# A nanobody interface on a YfiR family protein

## The starting design

The target was a YfiR family protein from Fulvivirga, possibly a single domain of it, and the binder was a nanobody. All structures and binding outcomes were estimated by computation, and none was measured.

Target sequence: MNRRCKYVLAFTILLLAQHHVRAQESSYNELQAIYIYNFAKYTSWPQQFDTFTIAIFDDAEMHKVISQKLADKTIKGKPIDVKLIYSVTEADGHQLIYLNNKHSRTLTEVLNNYRQQNILIVTENDLIKKGAMISFLVIGNKLRFKINPAALKDKELTASEGLLSLALN

Starting nanobody: QVQLVESGGGLVQPGGSLRLSCVASGFTIRDYDMNWFRQAPGKEREFVAGVLRFGGEIYYADSVKGRFTVSRDDAKNTVYLQMNSLKPEDTGVYYCKRDGNFFSSDLWGQGTQVTVSS

This is the structural model for those sequences.
Amino acid sequence: MNRRCKYVLAFTILLLAQHHVRAQESSYNELQAIYIYNFAKYTSWPQQFDTFTIAIFDDAEMHKVISQKLADKTIKGKPIDVKLIYSVTEADGHQLIYLNNKHSRTLTEVLNNYRQQNILIVTENDLIKKGAMISFLVIGNKLRFKINPAALKDKELTASEGLLSLALN
Amino acid sequence: QVQLVESGGGLVQPGGSLRLSCVASGFTIRDYDMNWFRQAPGKEREFVAGVLRFGGEIYYADSVKGRFTVSRDDAKNTVYLQMNSLKPEDTGVYYCKRDGNFFSSDLWGQGTQVTVSS
């Protein structure tokens, strides 16, 4: 095998490996989308809304996955709008904000901007002790989550007992 | 064998009433949110009404509020849709849906036809 064949073969192997990683990330993001839908469904907001709006902070891939996965769903009988945002202030009037693992530091800004607003804060990293209301974590290749009921109550949000029973504490 | 079977559809005049039933088999509806959707010819399926597990919170599409009533009877494994003051725009196939949760996917019934026509 000449030098050009070695480089073509190695490049092809790298492309296949990248494709496999993207497929796994898409499946994981789809699972998170299903969980976020259920978090919204089993949480109660004190204010009525005409559209349930989900803010996805600076994550175009998750925005695409959530939008596709929730296309046929409603929350509390209302349509769902999934917004890709790049500034925390763009989540004003939204019911839920998702922060992926690359934006864990943005949590403090969200908490400061929305101290008195009914927004459900969901984080990919475990940030419960830092003020997130619901945080994902992976245990034994399974997606799990934690809930902080006191943080929910501070935002006038209530999780159902069924949702609380599925959370790790 | 897991399935949902709707019944109670038919032809009715404007202003009339119908009561739809959705009987589940192969699973217990107590553990699931249950919804009604409808689809008019040439249109997308649209949400009509839903009843959540855990205390039975109830939600309606704006177009049917005050006219339709959804309920569930977990002991009979059945969901109902009482439709009053029916209008021609209520015409369509009505589907019962078990809404997916953390562990199960969506399940759809086969549908029952409702026709509101003079």

Numbering runs sequentially along each chain and follows no antibody scheme. In the starting model, the nanobody's CDR3 placed F102 in a largely hydrophobic pocket formed by target Y35, N38, F39, F145, L163 and L166. Binder D33, D99 and D106 formed salt bridges with target K41, K73 or both. CDR2 and the framework met the target loop carrying K76 and K78.

Each variant was made from the incumbent, the best design up to that point, and compared with it. Swaps always refer to the binder.

## CDR2 and CDR3 along the target helix

With L52M, R53K and F103E, the binder was expected to bind more tightly, and this variant became the incumbent. L52 had packed against target K41, whereas M52 lay against target Y42, as did K53, where arginine had only grazed it. These flexible chains may have covered the ring better. E103 gave up a marginal contact with target L166.

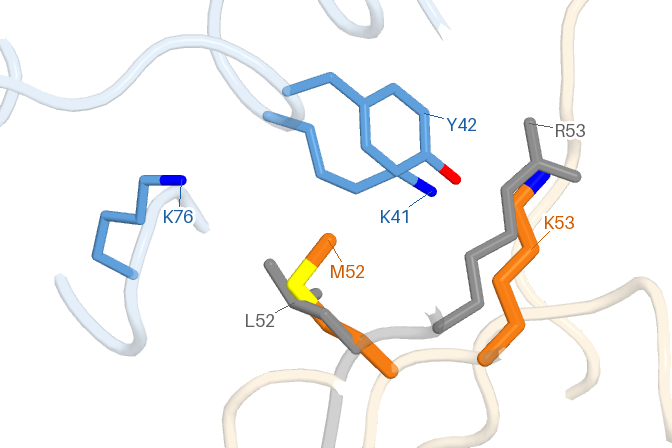
L52M and R53K beside target K41, Y42 and K76, with old side chains in gray, new ones in orange and target residues in blue. These views use one predicted model apiece and draw its polar contacts as dashes; the discussion ignores those that don't recur across predictions.

The D99E, F102L, D106E variant was predicted to be a far weaker binder than the incumbent and had no reliable pose. Leucine would fill less of the pocket than phenylalanine, and the longer acids might have misplaced their salt bridges to target K41 and K73.

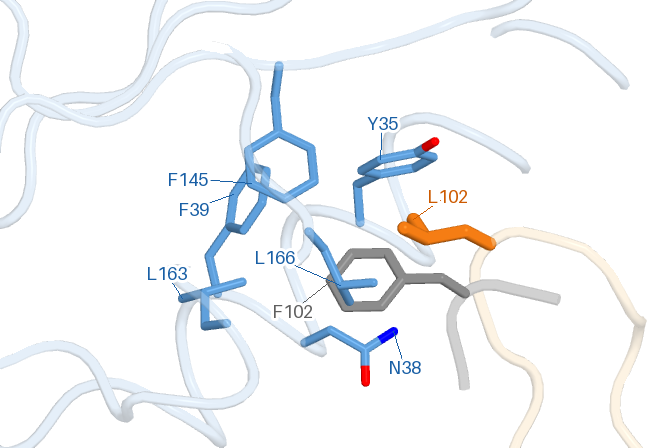
F102L among target Y35, N38, F39, F145, L163 and L166.

The Y59I, G100Q mutant was modelled as binding more avidly and became the incumbent. I59 kept the tyrosine's contact with target K76. Where glycine had offered little surface, Q100 packed against target I34, Y37 and K73, with a backbone hydrogen bond to target K41. Binder N101 also gained a backbone hydrogen bond to target N38. Filling this space plausibly outweighed the loss of binder D99's salt bridge to target K73.

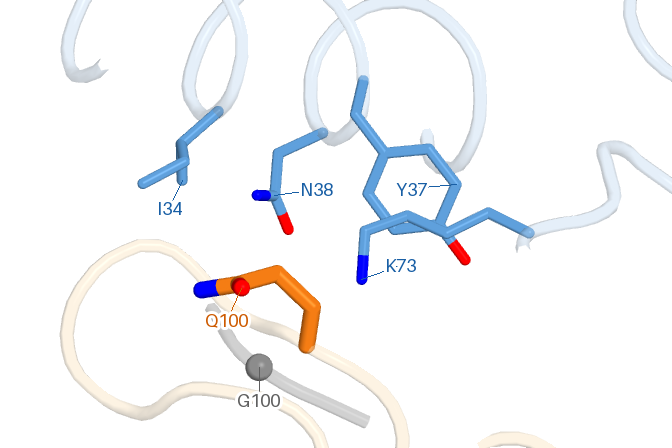
G100Q beside target I34, Y37, N38 and K73.

In predicted binding, E57K, D99N and F102L were a large step backward, with no dependable placement. The swaps shrank the pocket residue, neutralized the partner of target K41 and put a positive charge where glutamate had paired with target K76.

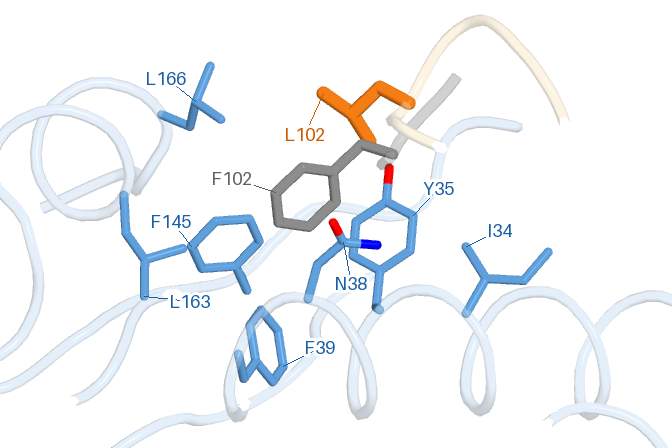
F102L, laid onto the earlier design's pose, with target I34, Y35, N38, F39, F145, L163 and L166.

## The rim and the hydrophobic pocket

R30S and S105G probably left the binder holding the target less tightly, according to the prediction. Neither position made a lasting contact before or after. Binder K53 left target Y42 while binder F54 settled against target Y42 and G162, but these shifts did not clearly explain the decline.

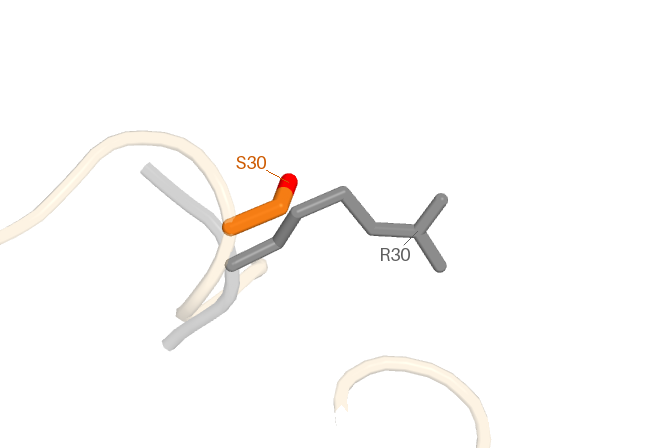
R30S, with no target residue close enough to draw.

With E57A, F102M and D106N, binding was expected to be much weaker, and the complex could not be modelled with confidence. The acids paired with target K76 and K73 were both removed, and flexible methionine may have been a poor substitute for a flat ring in the pocket.

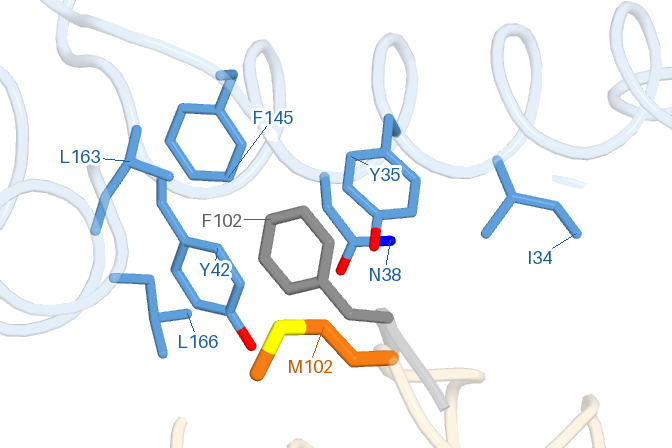
F102M, laid onto the earlier design's pose, with target I34, Y35, N38, Y42, F145, L163 and L166.

The K53L, K97F variant was a far weaker binder in the calculation. L53 retained little of the lysine's contact with target Y42. F97 removed a like charge near target K73 but scarcely reached that residue, and binder Q100 lost its packing on target Y37 and K73. The bulky ring may have disturbed CDR3 at its base.

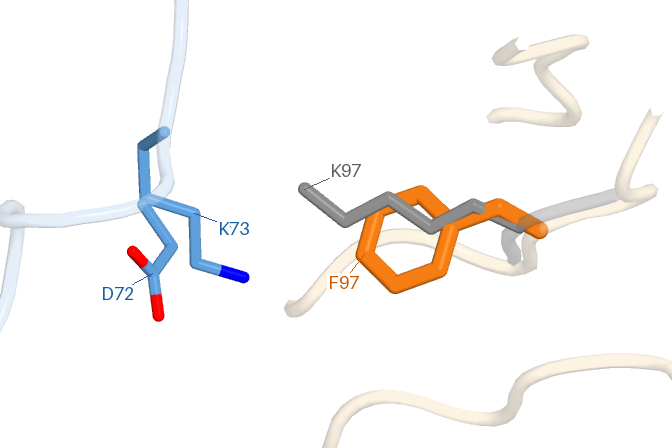
K97F near target D72 and K73.

The I59Y, Q100G, S105P mutant was predicted to bind much less avidly. Y59 lay against target K76 and G77, but G100 surrendered the glutamine's packing, and binder N101 lost its hydrogen bond to target N38. The restored salt bridge from binder D99 to target K73 apparently did not compensate. Position 105 remained out of contact, although proline could have constrained the loop.

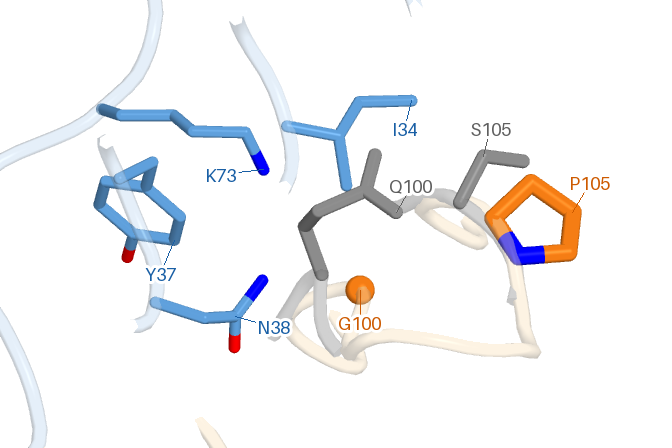
Q100G and S105P, with target I34, Y37, N38 and K73.

For computed binding, D33N, F102W and D106E were a severe setback and yielded no credible pose. Asparagine could not keep the salt bridge to target K41, the partner of target K73 was lengthened, and tryptophan may have been too large for the pocket.

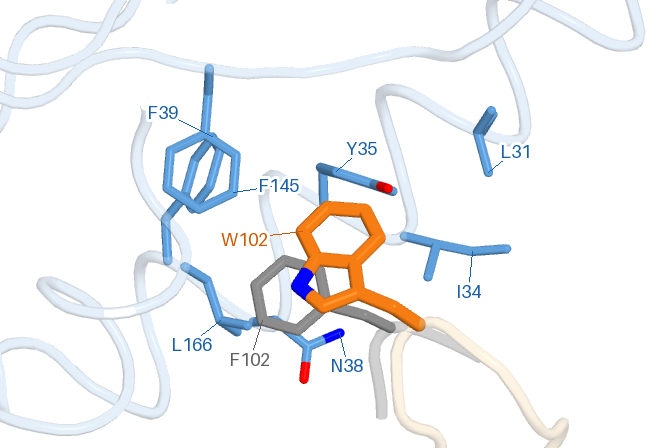
F102W, laid onto the earlier design's pose, with target L31, I34, Y35, N38, F39, F145 and L166.

R30S with S104V left predicted binding about as tight as before, and the incumbent was kept. Neither site engaged the target steadily with either side chain. Binder Q100 gained a hydrogen bond to target K73 but lost its packing on target Y37, and binder K53 and N101 also lost contacts, at no evident net cost.

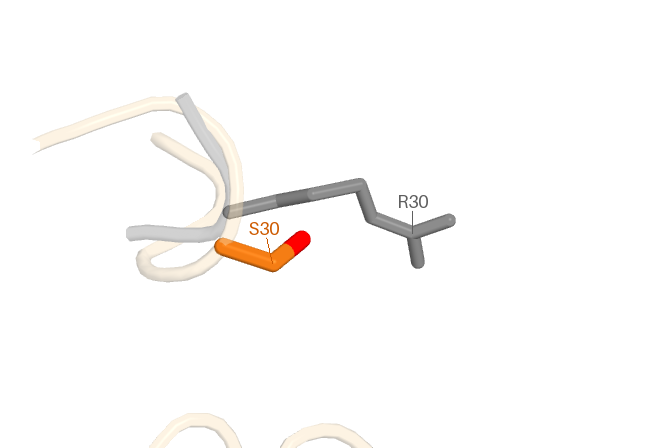
R30S, with no target residue within drawing range.

## The lysine-rich face

With M52I, I59V and D106E, the binder was expected to bind less tightly. I52 still packed on target K41 and Y42, and V59 on target K76. E106 kept the salt bridge to target K73 but came close to target D72, a possible source of repulsion. Packing by binder F37, K53 and Q100 also diminished.

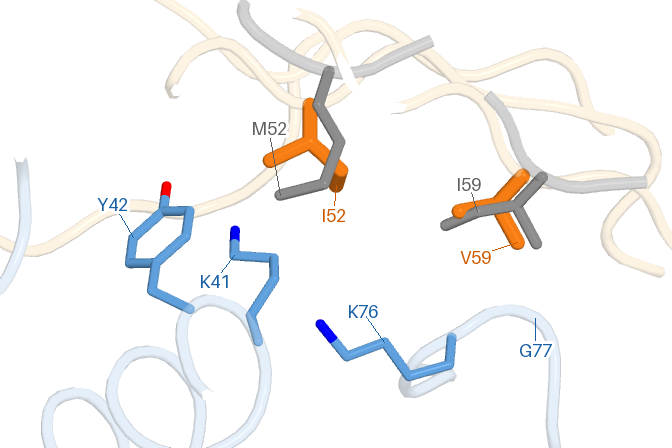
M52I and I59V, with target K41, Y42, K76 and G77.

The M52Q, Q100G variant was computed to be a much weaker binder. Q52 stayed on target Y42 and traded packing on target K41 for a hydrogen bond to its backbone. G100 again left the neighboring target surface nearly bare. Binder N101 lost its hydrogen bond and binder F102 lost contact with target F39 and Y42, suggesting that Q100 had helped seat the loop.

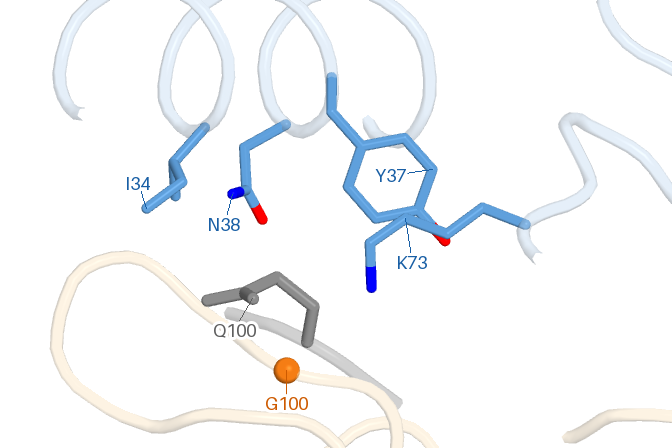
Q100G beside target I34, Y37, N38 and K73.

The I59V, F102L, D106K mutant was expected to bind far less avidly, and its placement was uncertain. Besides reducing the side chains at target K76 and in the pocket, it replaced the acid facing target K73 with a presumably repulsive lysine.

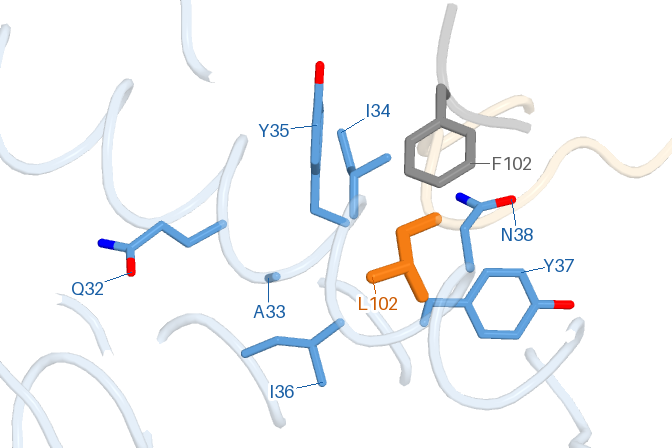
F102L, laid onto the earlier design's pose, with target Q32, A33, I34, Y35, I36, Y37 and N38.

In modelled binding, D33S, N101T and D106G were a major loss, with no trustworthy pose. The acids serving target K41 and K73 disappeared together, and branched threonine may have altered the backbone that bonded to target N38.

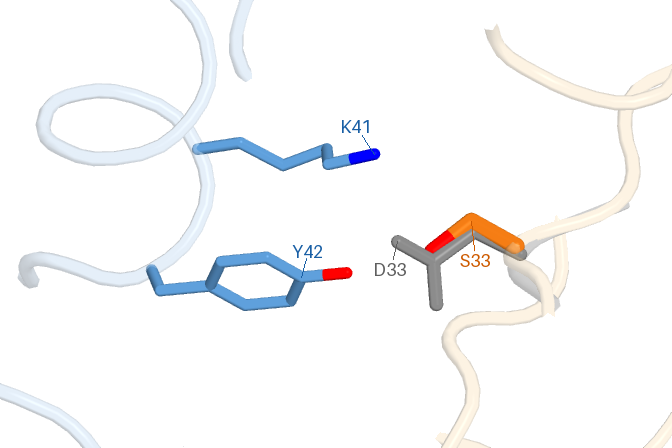
D33S, laid onto the earlier design's pose, with target K41 and Y42.

I59Y, S104V and S105G were predicted to leave the binder holding the target more tightly, and this variant became the incumbent. Tyrosine packed on target K76 as isoleucine had, while positions 104 and 105 stayed out of contact. Binder K97 no longer sat close to the like charge of target K73, but binder E57 lost its salt bridge to target K76. The contacts gave no clear reason for the gain.

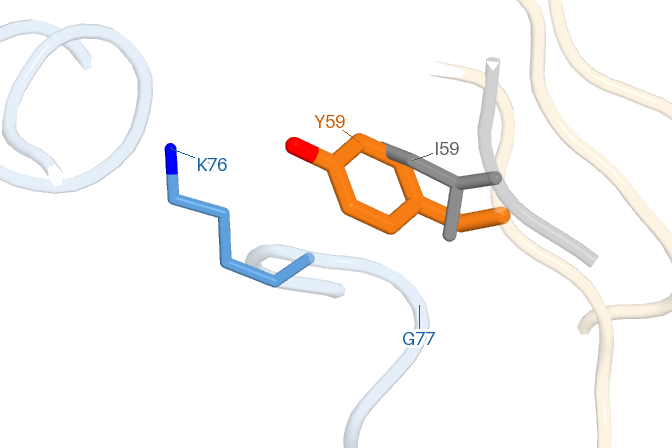
I59Y beside target K76 and G77.

With Y59Q and D106Y, binding was expected to fall sharply, and no reliable complex emerged. Glutamine offered less nonpolar surface to target K76, and tyrosine could not replace the charge that had paired with target K73.

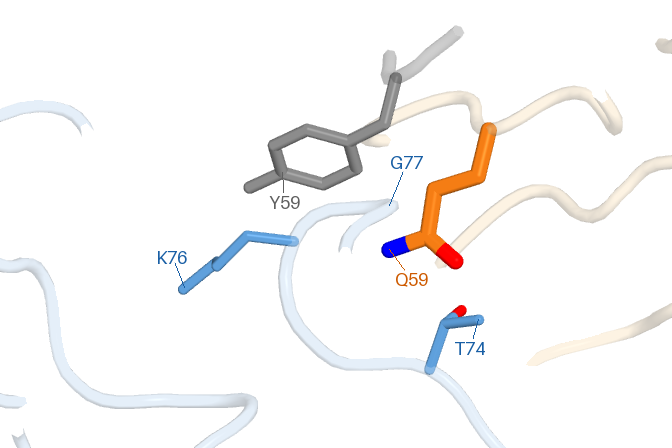
Y59Q near target T74, K76 and G77.

## The center of CDR3

The D99L, N101L variant was a far weaker binder by prediction and lacked a well-defined pose. Leucine could reproduce neither the hydrogen bond from D99 to target Y37 nor its salt bridge to target K41. N101 had bonded to target N38 through its backbone, so the effect of its swap was less clear.

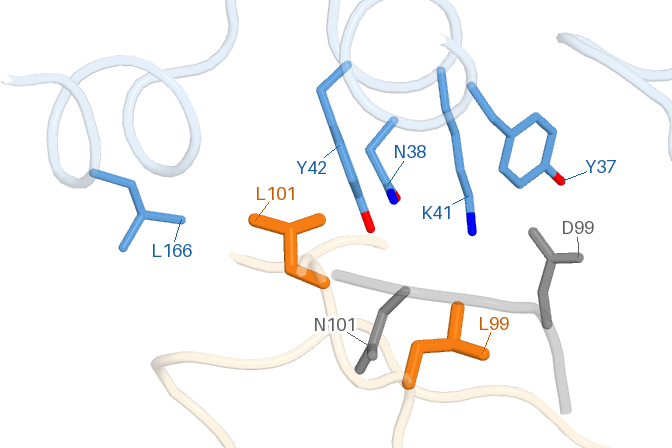
N101L and D99L, with target Y37, N38, K41, Y42 and L166.

The Y59G, F102L mutant was modelled as binding much less avidly and could not be placed with confidence. Both rings were lost, one from target K76 and one from the pocket, which probably removed too much packing even though the acidic residues remained.

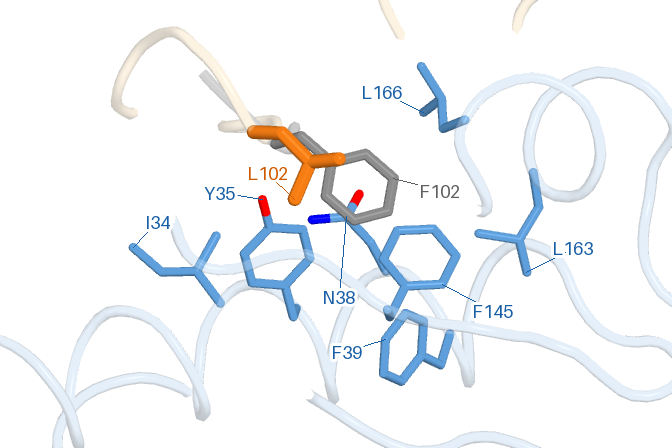
F102L among target I34, Y35, N38, F39, F145, L163 and L166.

## What the target wants from a binder

The best design carried L52M, R53K, G100Q, F103E, S104V and S105G, with position 59 back at tyrosine. It was predicted to bind far better than the starting nanobody, through a confidently modelled interface.

Final nanobody: QVQLVESGGGLVQPGGSLRLSCVASGFTIRDYDMNWFRQAPGKEREFVAGVMKFGGEIYYADSVKGRFTVSRDDAKNTVYLQMNSLKPEDTGVYYCKRDQNFEVGDLWGQGTQVTVSS

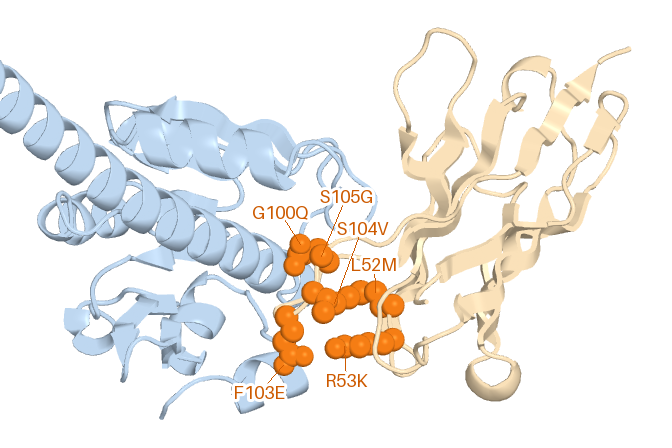
The whole final complex, with the target in pale blue, the binder in pale orange and side chains that differ from the start as orange spheres.

Because swaps always came in groups, individual preferences remain inferences. The predictions favored phenylalanine at binder position 102, in the pocket around target Y35, F39, F145, L163 and L166. Every variant with leucine, methionine or tryptophan there lost a reliable pose. They also favored glutamine over glycine at 100, covering target I34, Y37 and K73, with the adjoining N101 backbone bonded to target N38.

The target's lysines were best met by aspartates: binder D33 and D99 at K41, and binder D106 at K73. Binder D62 paired with target K78 but was never varied. Methionine at 52 and lysine at 53 suited target Y42, while tyrosine or isoleucine at 59 suited target K76. Positions 30 and 103 to 105 made no steady contacts in the later designs and appeared more permissive.

The predictions argued against neutralizing, reversing or lengthening the aspartates at 33, 99 and 106, and against replacing F102 or Q100. Phenylalanine at 97 and proline at 105 each appeared only in a variant with much poorer predicted binding, and so warrant caution.